The starting design was a 66-residue, three-helix minibinder, modelled against a transcription elongation factor from Sphingomonadales.

Target sequence: MTSIDDSSGLLMTADVLSGAQAVARGVARMFMRHDIMVLPEVSLRNRRRADLMGIDAKGQIVIVEIKVARSDLLGDAKWTEYLDYCDRFYWALPVGFDASPVEGPDFMPERTGLIIADAYDAEMVRAAATNALAPARRKTETMRLARRAMQRSAISDGWISPVRGQHEPDGY

Starting binder sequence: MTEEERREREGLEARLEALLEEIERSGDPELQAAYRAVRELMKSPEAIDRAFAIFRLLLRRVEAER

Backbone model:
Amino acid sequence: MTSIDDSSGLLMTADVLSGAQAVARGVARMFMRHDIMVLPEVSLRNRRRADLMGIDAKGQIVIVEIKVARSDLLGDAKWTEYLDYCDRFYWALPVGFDASPVEGPDFMPERTGLIIADAYDAEMVRAAATNALAPARRKTETMRLARRAMQRSAISDGWISPVRGQHEPDGY
Amino acid sequence: MTEEERREREGLEARLEALLEEIERSGDPELQAAYRAVRELMKSPEAIDRAFAIFRLLLRRVEAER
């Protein structure tokens, strides 16, 4: 919400953020108040990319999938593949989006949570159930998140340049 | 619908109505859209949790702009 730099005034309108970017920002801001830290656009070893992925204060991993178009929500046949990579999973939808499909059985409402967000904040409508990851998987994903966060911090600080399309090297 | 649920809806409606003039005066299309979304969701008893969620977002935005 707060502008840090007046020279960036061209980015002060809601039209600058896409619908998905706005929802991501609101969710991340709400999560940070609850000591849940997330990164956007995290690639997984199963070749999917989580919209938000992060870690809570107890070390549990969360994934949030953002849907801003009904066709994308109803057409995503492989979303359950995210469940192998998190202890808790949430749907995040913008204000005004028809959330009724995520209350139906195809979206596992007994397990998945529901968040409604705008660009500034979010509200938890339905809590997610915890389905604990195997300890080895949680350790691996925690390390991947930490390294990705360090890489993004280094890019932000100007220590390295972004690397487009390059696969992360294994070992030495 | 339970008596507790009825009280919740009546309370929400009163709080929303108290914000209406502020929202209209703001001219902010996002606030106006959120207001309409809450009103629409209140028409269905099963959607009350979503209505409260959006109302809380709306309230925080209005209060931040004061």
């Amino acid at each position: 919400m707060t502008s840090i730099d007046d020279s960036s005034g061209l980015l002060m309108t809601a039209d600058v953020l896409s619908g998905a970017q706005a929802v991501a920002r609101g969710v991340a801001r709400m999560f940070m108040r609850h000591d849940i830290m997330v990164l956007p656009e995290v690639s997984l070893r199963n070749r999917r990319r989580a919209d938000l992925m992060g870690i809570d204060a107890k070390g549990q991993i969360v994934i949030v999938e953002i849907k801003v178009a009904r066709s994308d929500l109803l057409g995503d046949a492989k979303w359950t593949e995210y469940l192998d990579y998190c202890d808790r999973f949430y749907w995040a939808l913008p204000v005004g989006f028809d959330a009724s499909p995520v209350e139906g059985p195809d979206f596992m409402p007994e397990r998945t949570g529901l968040i409604i967000a705008d660009a500034y904040d979010a509200e938890m409508v339905r809590a997610a159930a915890t389905n604990a990851l195997a300890p080895a998987r949680r350790k691996t994903e925690t390390m991947r998140l930490a390294r990705r966060a360090m890489q993004r911090s280094a890019i932000s600080d100007g220590w390295i340049s972004p690397v487009r399309g390059q696969h992360e090297p294994d070992g030495y | 619908m339970t008596e507790e649920e009825r009280r919740e809806r009546e309370g929400l409606e009163a709080r929303l109505e108290a914000l209406l003039e502020e929202i209209e005066r703001s001219g902010d299309p996002e606030l106006q859209a959120a207001y309409r979304a809450v009103r629409e969701l209140m028409k269905s008893p099963e959607a009350i949790d979503r209505a409260f969620a959006i109302f809380r977002l709306l309230l925080r935005r209005v209060e931040a702009e004061r």

The binder sat with its third helix across the target's strands. Its I54 and L57 covered a hydrophobic spot around target I116, while its R50, R60 and R61 formed salt bridges to the surrounding acidic residues. All structures and binding changes here are computational predictions, not experimental observations. Each variant carried one edit to the parent, meaning the best binder up to that point.

## Variant 1: R50→T

In helix 3, R50 lay against target A99, I116 and V125 and formed a salt bridge with target E103. Computed binding went down with threonine, which kept only the I116 contact. The short, neutral side chain probably lacked both the reach and the charge for this site.

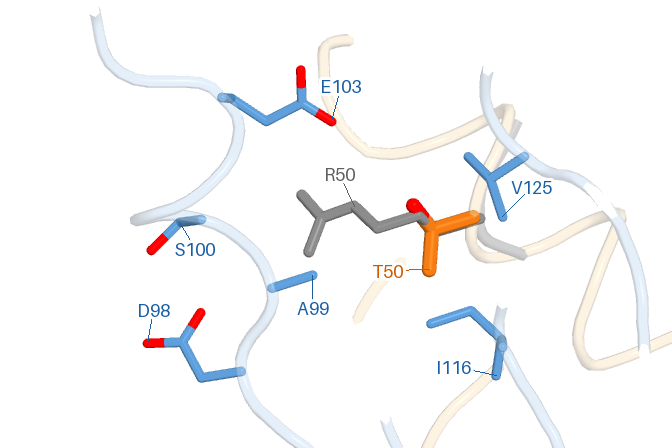
R50→T near target A99, E103, I116 and V125, with the old side chain gray, the new one orange and target residues blue. Here and below, any dashes link polar atoms that lie close in one sampled model; the text goes by what most predictions agree on, which may be fewer bonds.

## Variant 2: I54→L

One turn along, I54 rested on target V95 and I116. The leucine variant ranked far worse and could not be placed reliably on the target. Since the two residues are isomers, the site probably depends on side-chain shape as well as hydrophobicity.

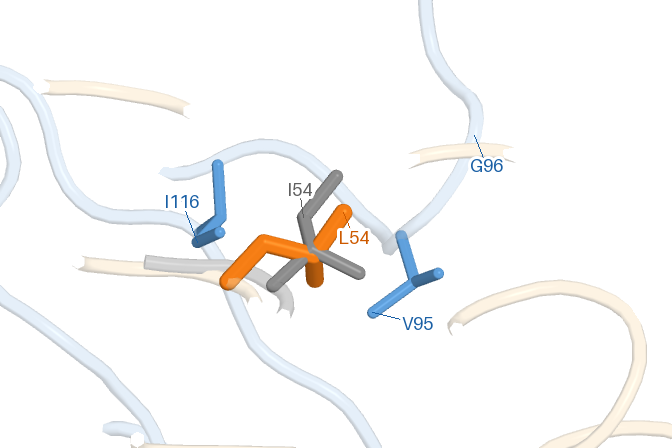
I54→L beside target V95, G96 and I116.

## Variant 3: E10→A

E10, in helix 1, had no lasting contact with the target. Alanine left predicted affinity about the same, and the edit was not kept. It made no contact either, suggesting that this charge mattered little to the interface.

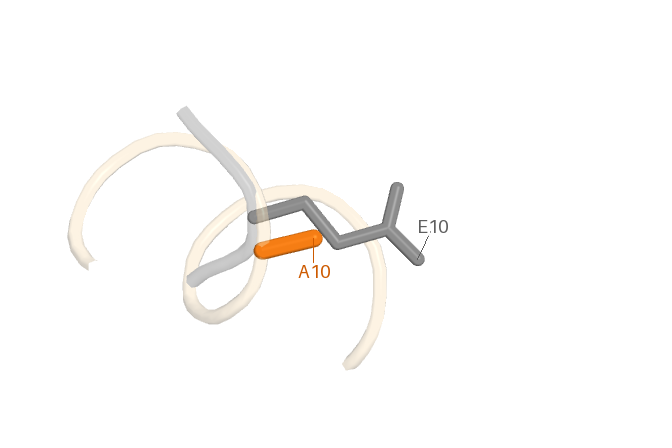
E10→A, with no target residue near enough to show.

## Variant 4: R60→L

R60, late in helix 3, formed salt bridges with target D121 and E123, although it also lay near the positive target R33. Leucine sent computed binding sharply down, leaving no dependable model of the complex. Losing the bridges apparently outweighed any relief from repulsion.

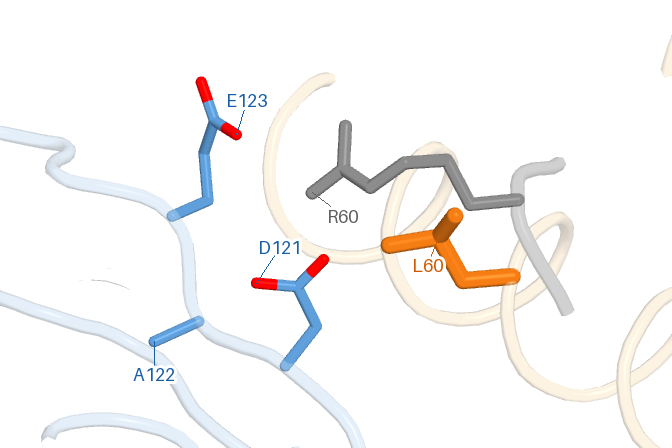
R60→L beside target D121, A122 and E123.

## Variant 5: R50→Q

Glutamine replaced the arginine that spanned target A99, I116 and V125 and paired with target E103. Predicted affinity decreased. As with threonine, only the I116 contact survived, so a longer polar side chain seemed no substitute for arginine's full length and charge.

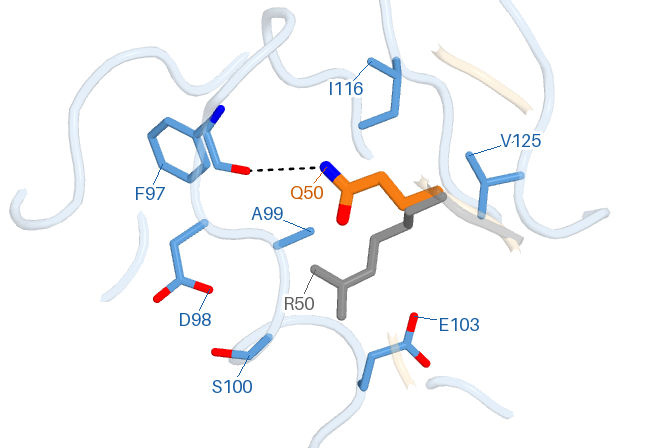
R50→Q among target A99, E103, I116 and V125.

## Variant 6: A37→P

A37, in helix 2, just grazed the target loop at V95 and G96. With proline, the design ranked far worse and had no trustworthy binding orientation. Proline lacks the backbone NH needed for helical hydrogen bonding, and it probably distorted the helix facing that loop.

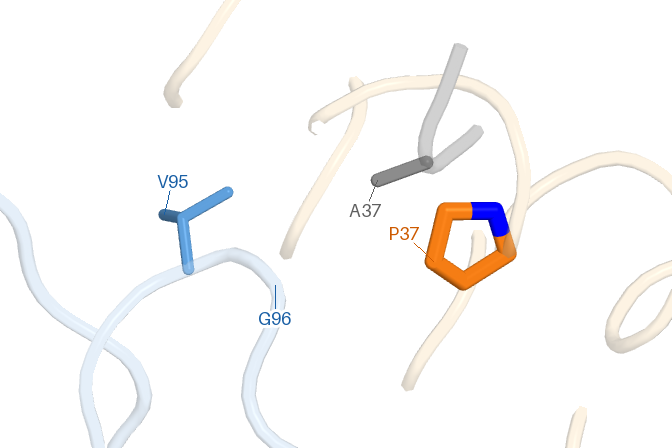
A37→P next to target V95 and G96.

## Variant 7: I48→L

I48 sat early in helix 3 without engaging the target. Computed binding went up with leucine, and this variant became the parent. L48 also stayed off the target, so contacts did not explain the gain; leucine's greater preference for helices may have steadied the binding helix.

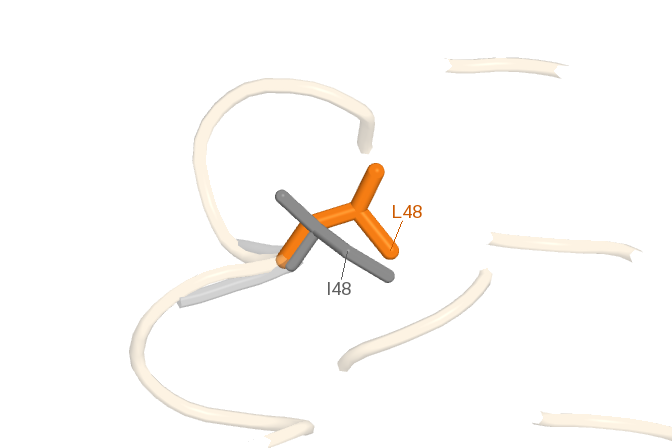
I48→L, with no target residue within drawing distance.

## Variant 8: L57→F

L57, in the middle of the binding helix, nestled among target I116, D121, A122 and E123. Phenylalanine brought a large decrease in predicted affinity. No reliable bound arrangement emerged, perhaps because the rigid ring was too bulky for a space that fitted leucine.

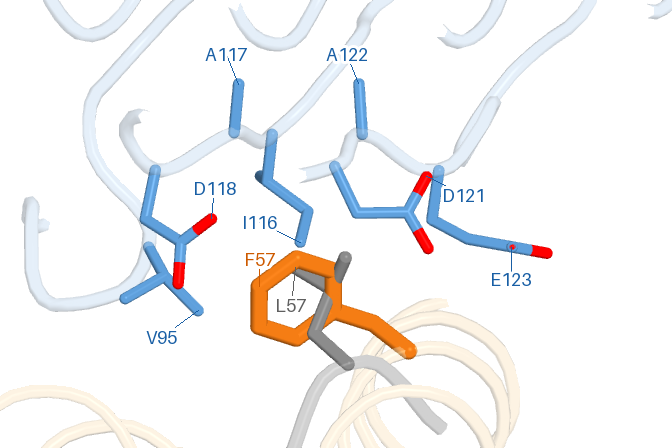
L57→F amid target I116, D121, A122 and E123.

## Variant 9: I54→L

This edit came up again, now in the parent carrying L48, where I54 still touched target V95 and I116. Once more the variant ranked far worse, and its placement was uncertain. The repeat supported the idea that isoleucine's branching, close to the backbone, suited this surface.

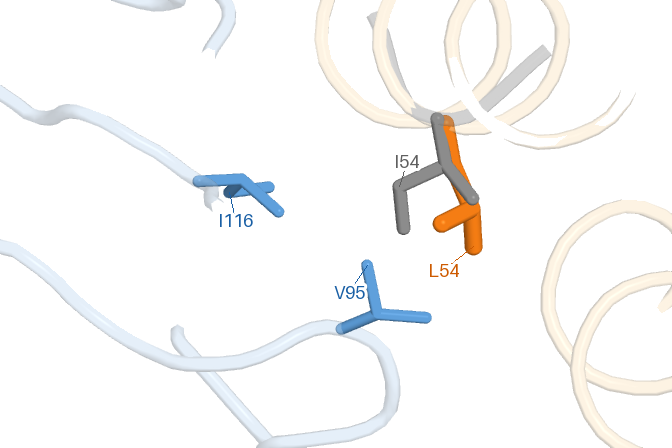
I54→L alongside target V95 and I116.

## Variant 10: R60→A

Alanine replaced the arginine that bridged target D121 and E123 near target R33. Computed binding went down steeply, and the complex could not be modelled with confidence. Small alanine and larger leucine had fared alike, pointing to the lost salt bridges as the likely cause.

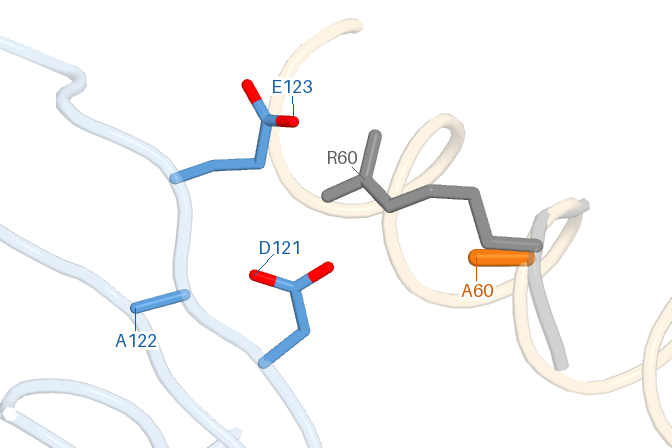
R60→A, with the variant laid onto the earlier design's pose, beside target D121, A122 and E123.

## Variant 11: A53→K

In helix 3, the methyl group of A53 lay against target E123. Predicted affinity decreased greatly with lysine, and no convincing docked position was found. A positive charge beside glutamate looks attractive, but the helix probably ran too close to the strand to admit a long side chain.

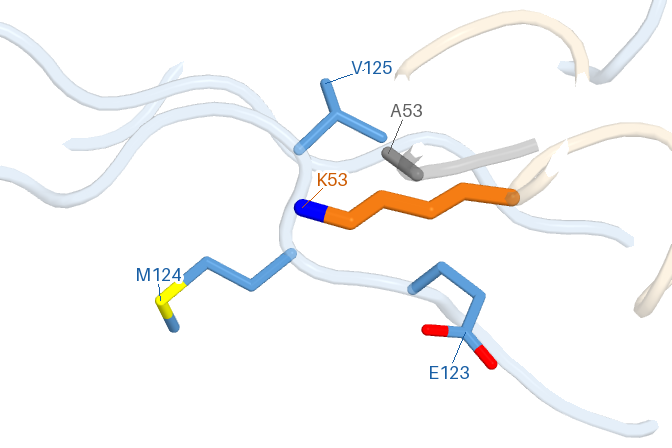
A53→K by target E123, M124 and V125.

## Variant 12: A34→H

A34, in helix 2, made only glancing contact with target V95. The histidine variant ranked better and became the parent, retaining L48. H34 leaned against target V95 and D118 and hydrogen-bonded to the latter. Its ring offers both a flat surface and polar nitrogens, which plausibly extended the interface enough to offset a new approach between two negative charges, binder E30 and target D118.

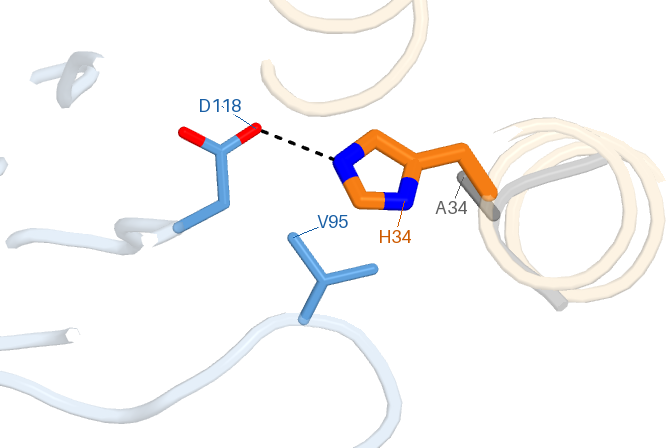
A34→H with target V95 and D118.

## Variant 13: A53→I

Isoleucine took the place of the alanine lying against target E123. Computed binding went far down. I53 touched target V125 as well as E123, but binder R50 lost its contact with target A99. Together with the lysine result, this suggested that bulk here disturbed the seating of the helix, even when it added a contact.

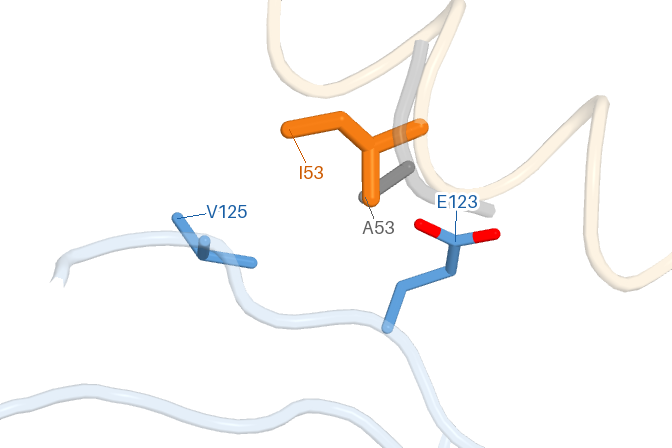
A53→I near target E123 and V125.

## Variant 14: F55→L

Although it belonged to the binding helix, F55 had no persistent partner on the target. Predicted affinity decreased with leucine, which had none either. The contacts offered no explanation, though the ring may have supported the binder's own helical bundle.

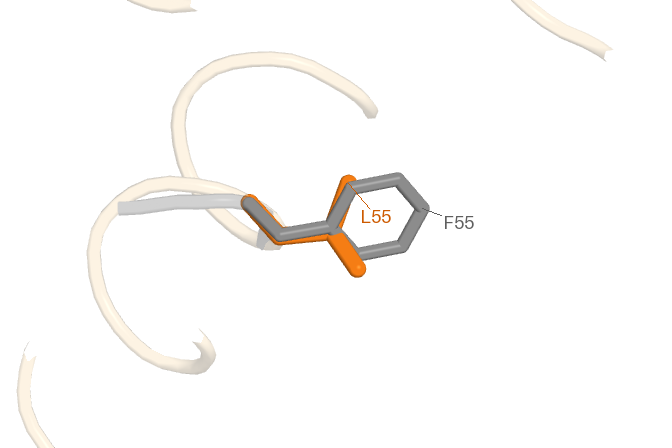
F55→L, with no target residue close enough to appear.

## Variant 15: Q32→E

Q32, in helix 2, lay outside the interface. The glutamate variant ranked about level with the parent and was not carried forward. E32 also stayed clear of the target, presumably too far from its acidic patch for the added charge to matter.

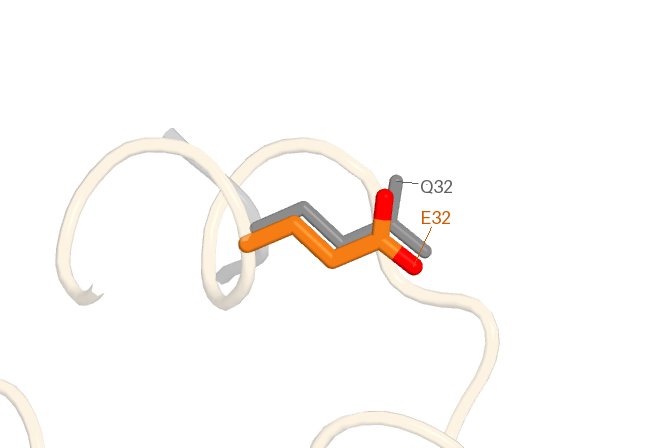
Q32→E, with no target residue in range.

## Variant 16: L19→E

L19, in helix 1, made no regular contact with the target. With glutamate, computed binding went down. No target contact appeared, so the cause was probably indirect, such as a charge upsetting hydrophobic packing between the binder's helices.

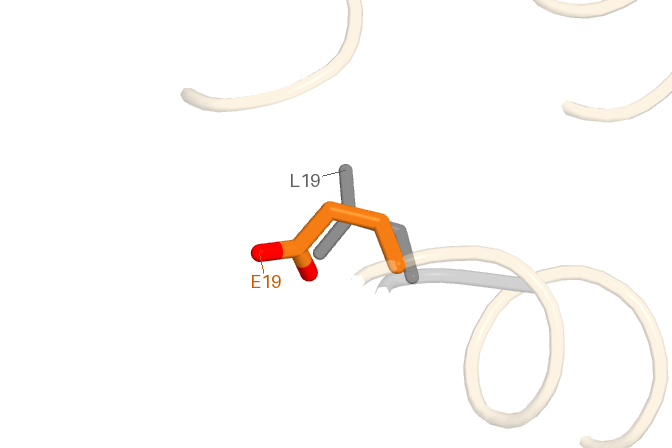
L19→E, too far from the target for any of its residues to be drawn.

## Variant 17: E13→R

This edit reversed the charge of E13, another helix 1 residue away from the interface. Predicted affinity was essentially unchanged, and the parent stayed as it was. Arginine found no target partner, and this position seemed as tolerant as binder position 10.

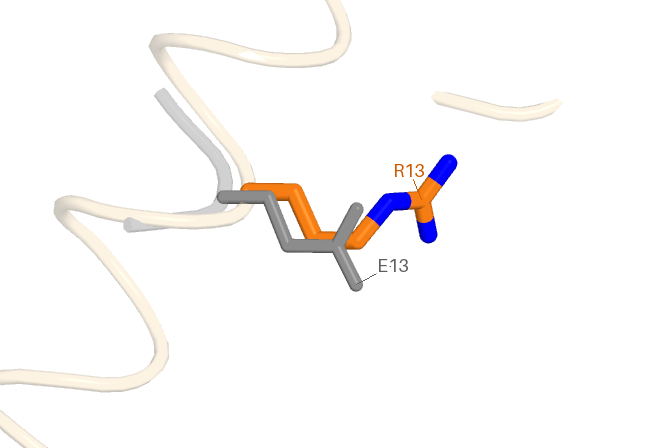
E13→R, with no target residue nearby to display.

## Variant 18: L41→A

L41, in helix 2, did not consistently touch the target. Trimming it to alanine increased predicted affinity, and the edit joined H34 and L48 in the parent. A41 made no contact itself, but binder L57 now also reached target A117. Removing bulk may have let helix 3 settle more closely against the strands.

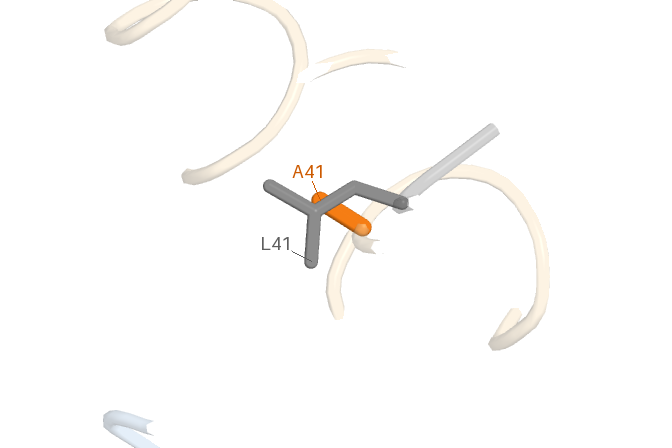
L41→A, with no target residue close enough to include.

## Variant 19: D49→I

D49, near the start of helix 3, only brushed target V125. The isoleucine variant ranked far worse. I49 made fuller contact with that valine, so the contacts did not account for the loss. Aspartate often stabilizes the first turn of a helix, a role isoleucine may have been unable to fill.

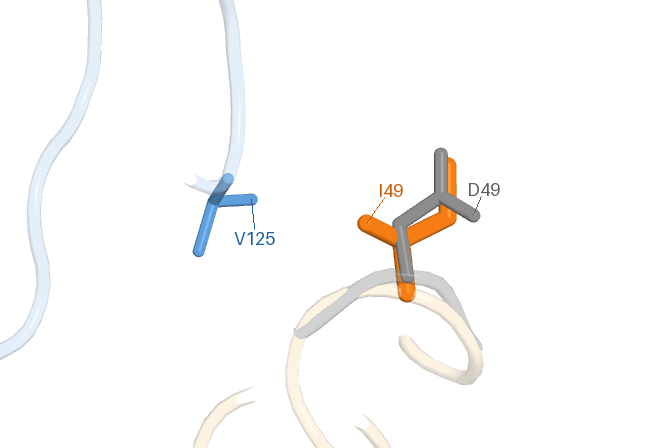
D49→I next to target V125.

## The resulting design

The best design came from variant 18 and combined A34→H/L41→A/I48→L. In the predictions it ranked far better than the start, with a confidently modelled interface.

Final binder sequence: MTEEERREREGLEARLEALLEEIERSGDPELQAHYRAVREAMKSPEALDRAFAIFRLLLRRVEAER

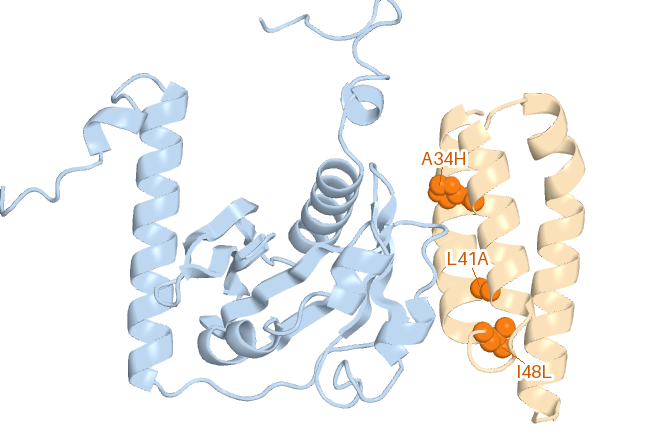
The whole final complex, with the target pale blue, the binder pale orange and the side chains changed by A34→H/L41→A/I48→L as orange spheres.

## What this target wants from a binder

The predictions favored a helix that covered target I116 with well-fitted aliphatic side chains and met the surrounding acids with arginines. On the binder, that meant isoleucine at 54 and leucine at 57, with a small alanine at 53 against target E123. In the final model, binder R50 paired with target E103, and binder R60 with target D121 and E123; replacing R60 was the more costly. Binder R56 and R61 formed bridges to target E123 and D118, respectively, though neither was tested by an edit.

Around that center, the predictions favored histidine at binder position 34, reaching target V95 and D118, along with alanine at 41 and leucine at 48, which seemed to act indirectly. Charge edits at binder positions 10, 13 and 32 made little difference. The predictions argued against neutral replacements for the binder's R50 or R60, added bulk at 53 or 57, and even the conservative leucine at 54. They also disfavored edits that may weaken the binder's own fold: proline at 37, glutamate at 19, leucine at 55 and isoleucine at 49.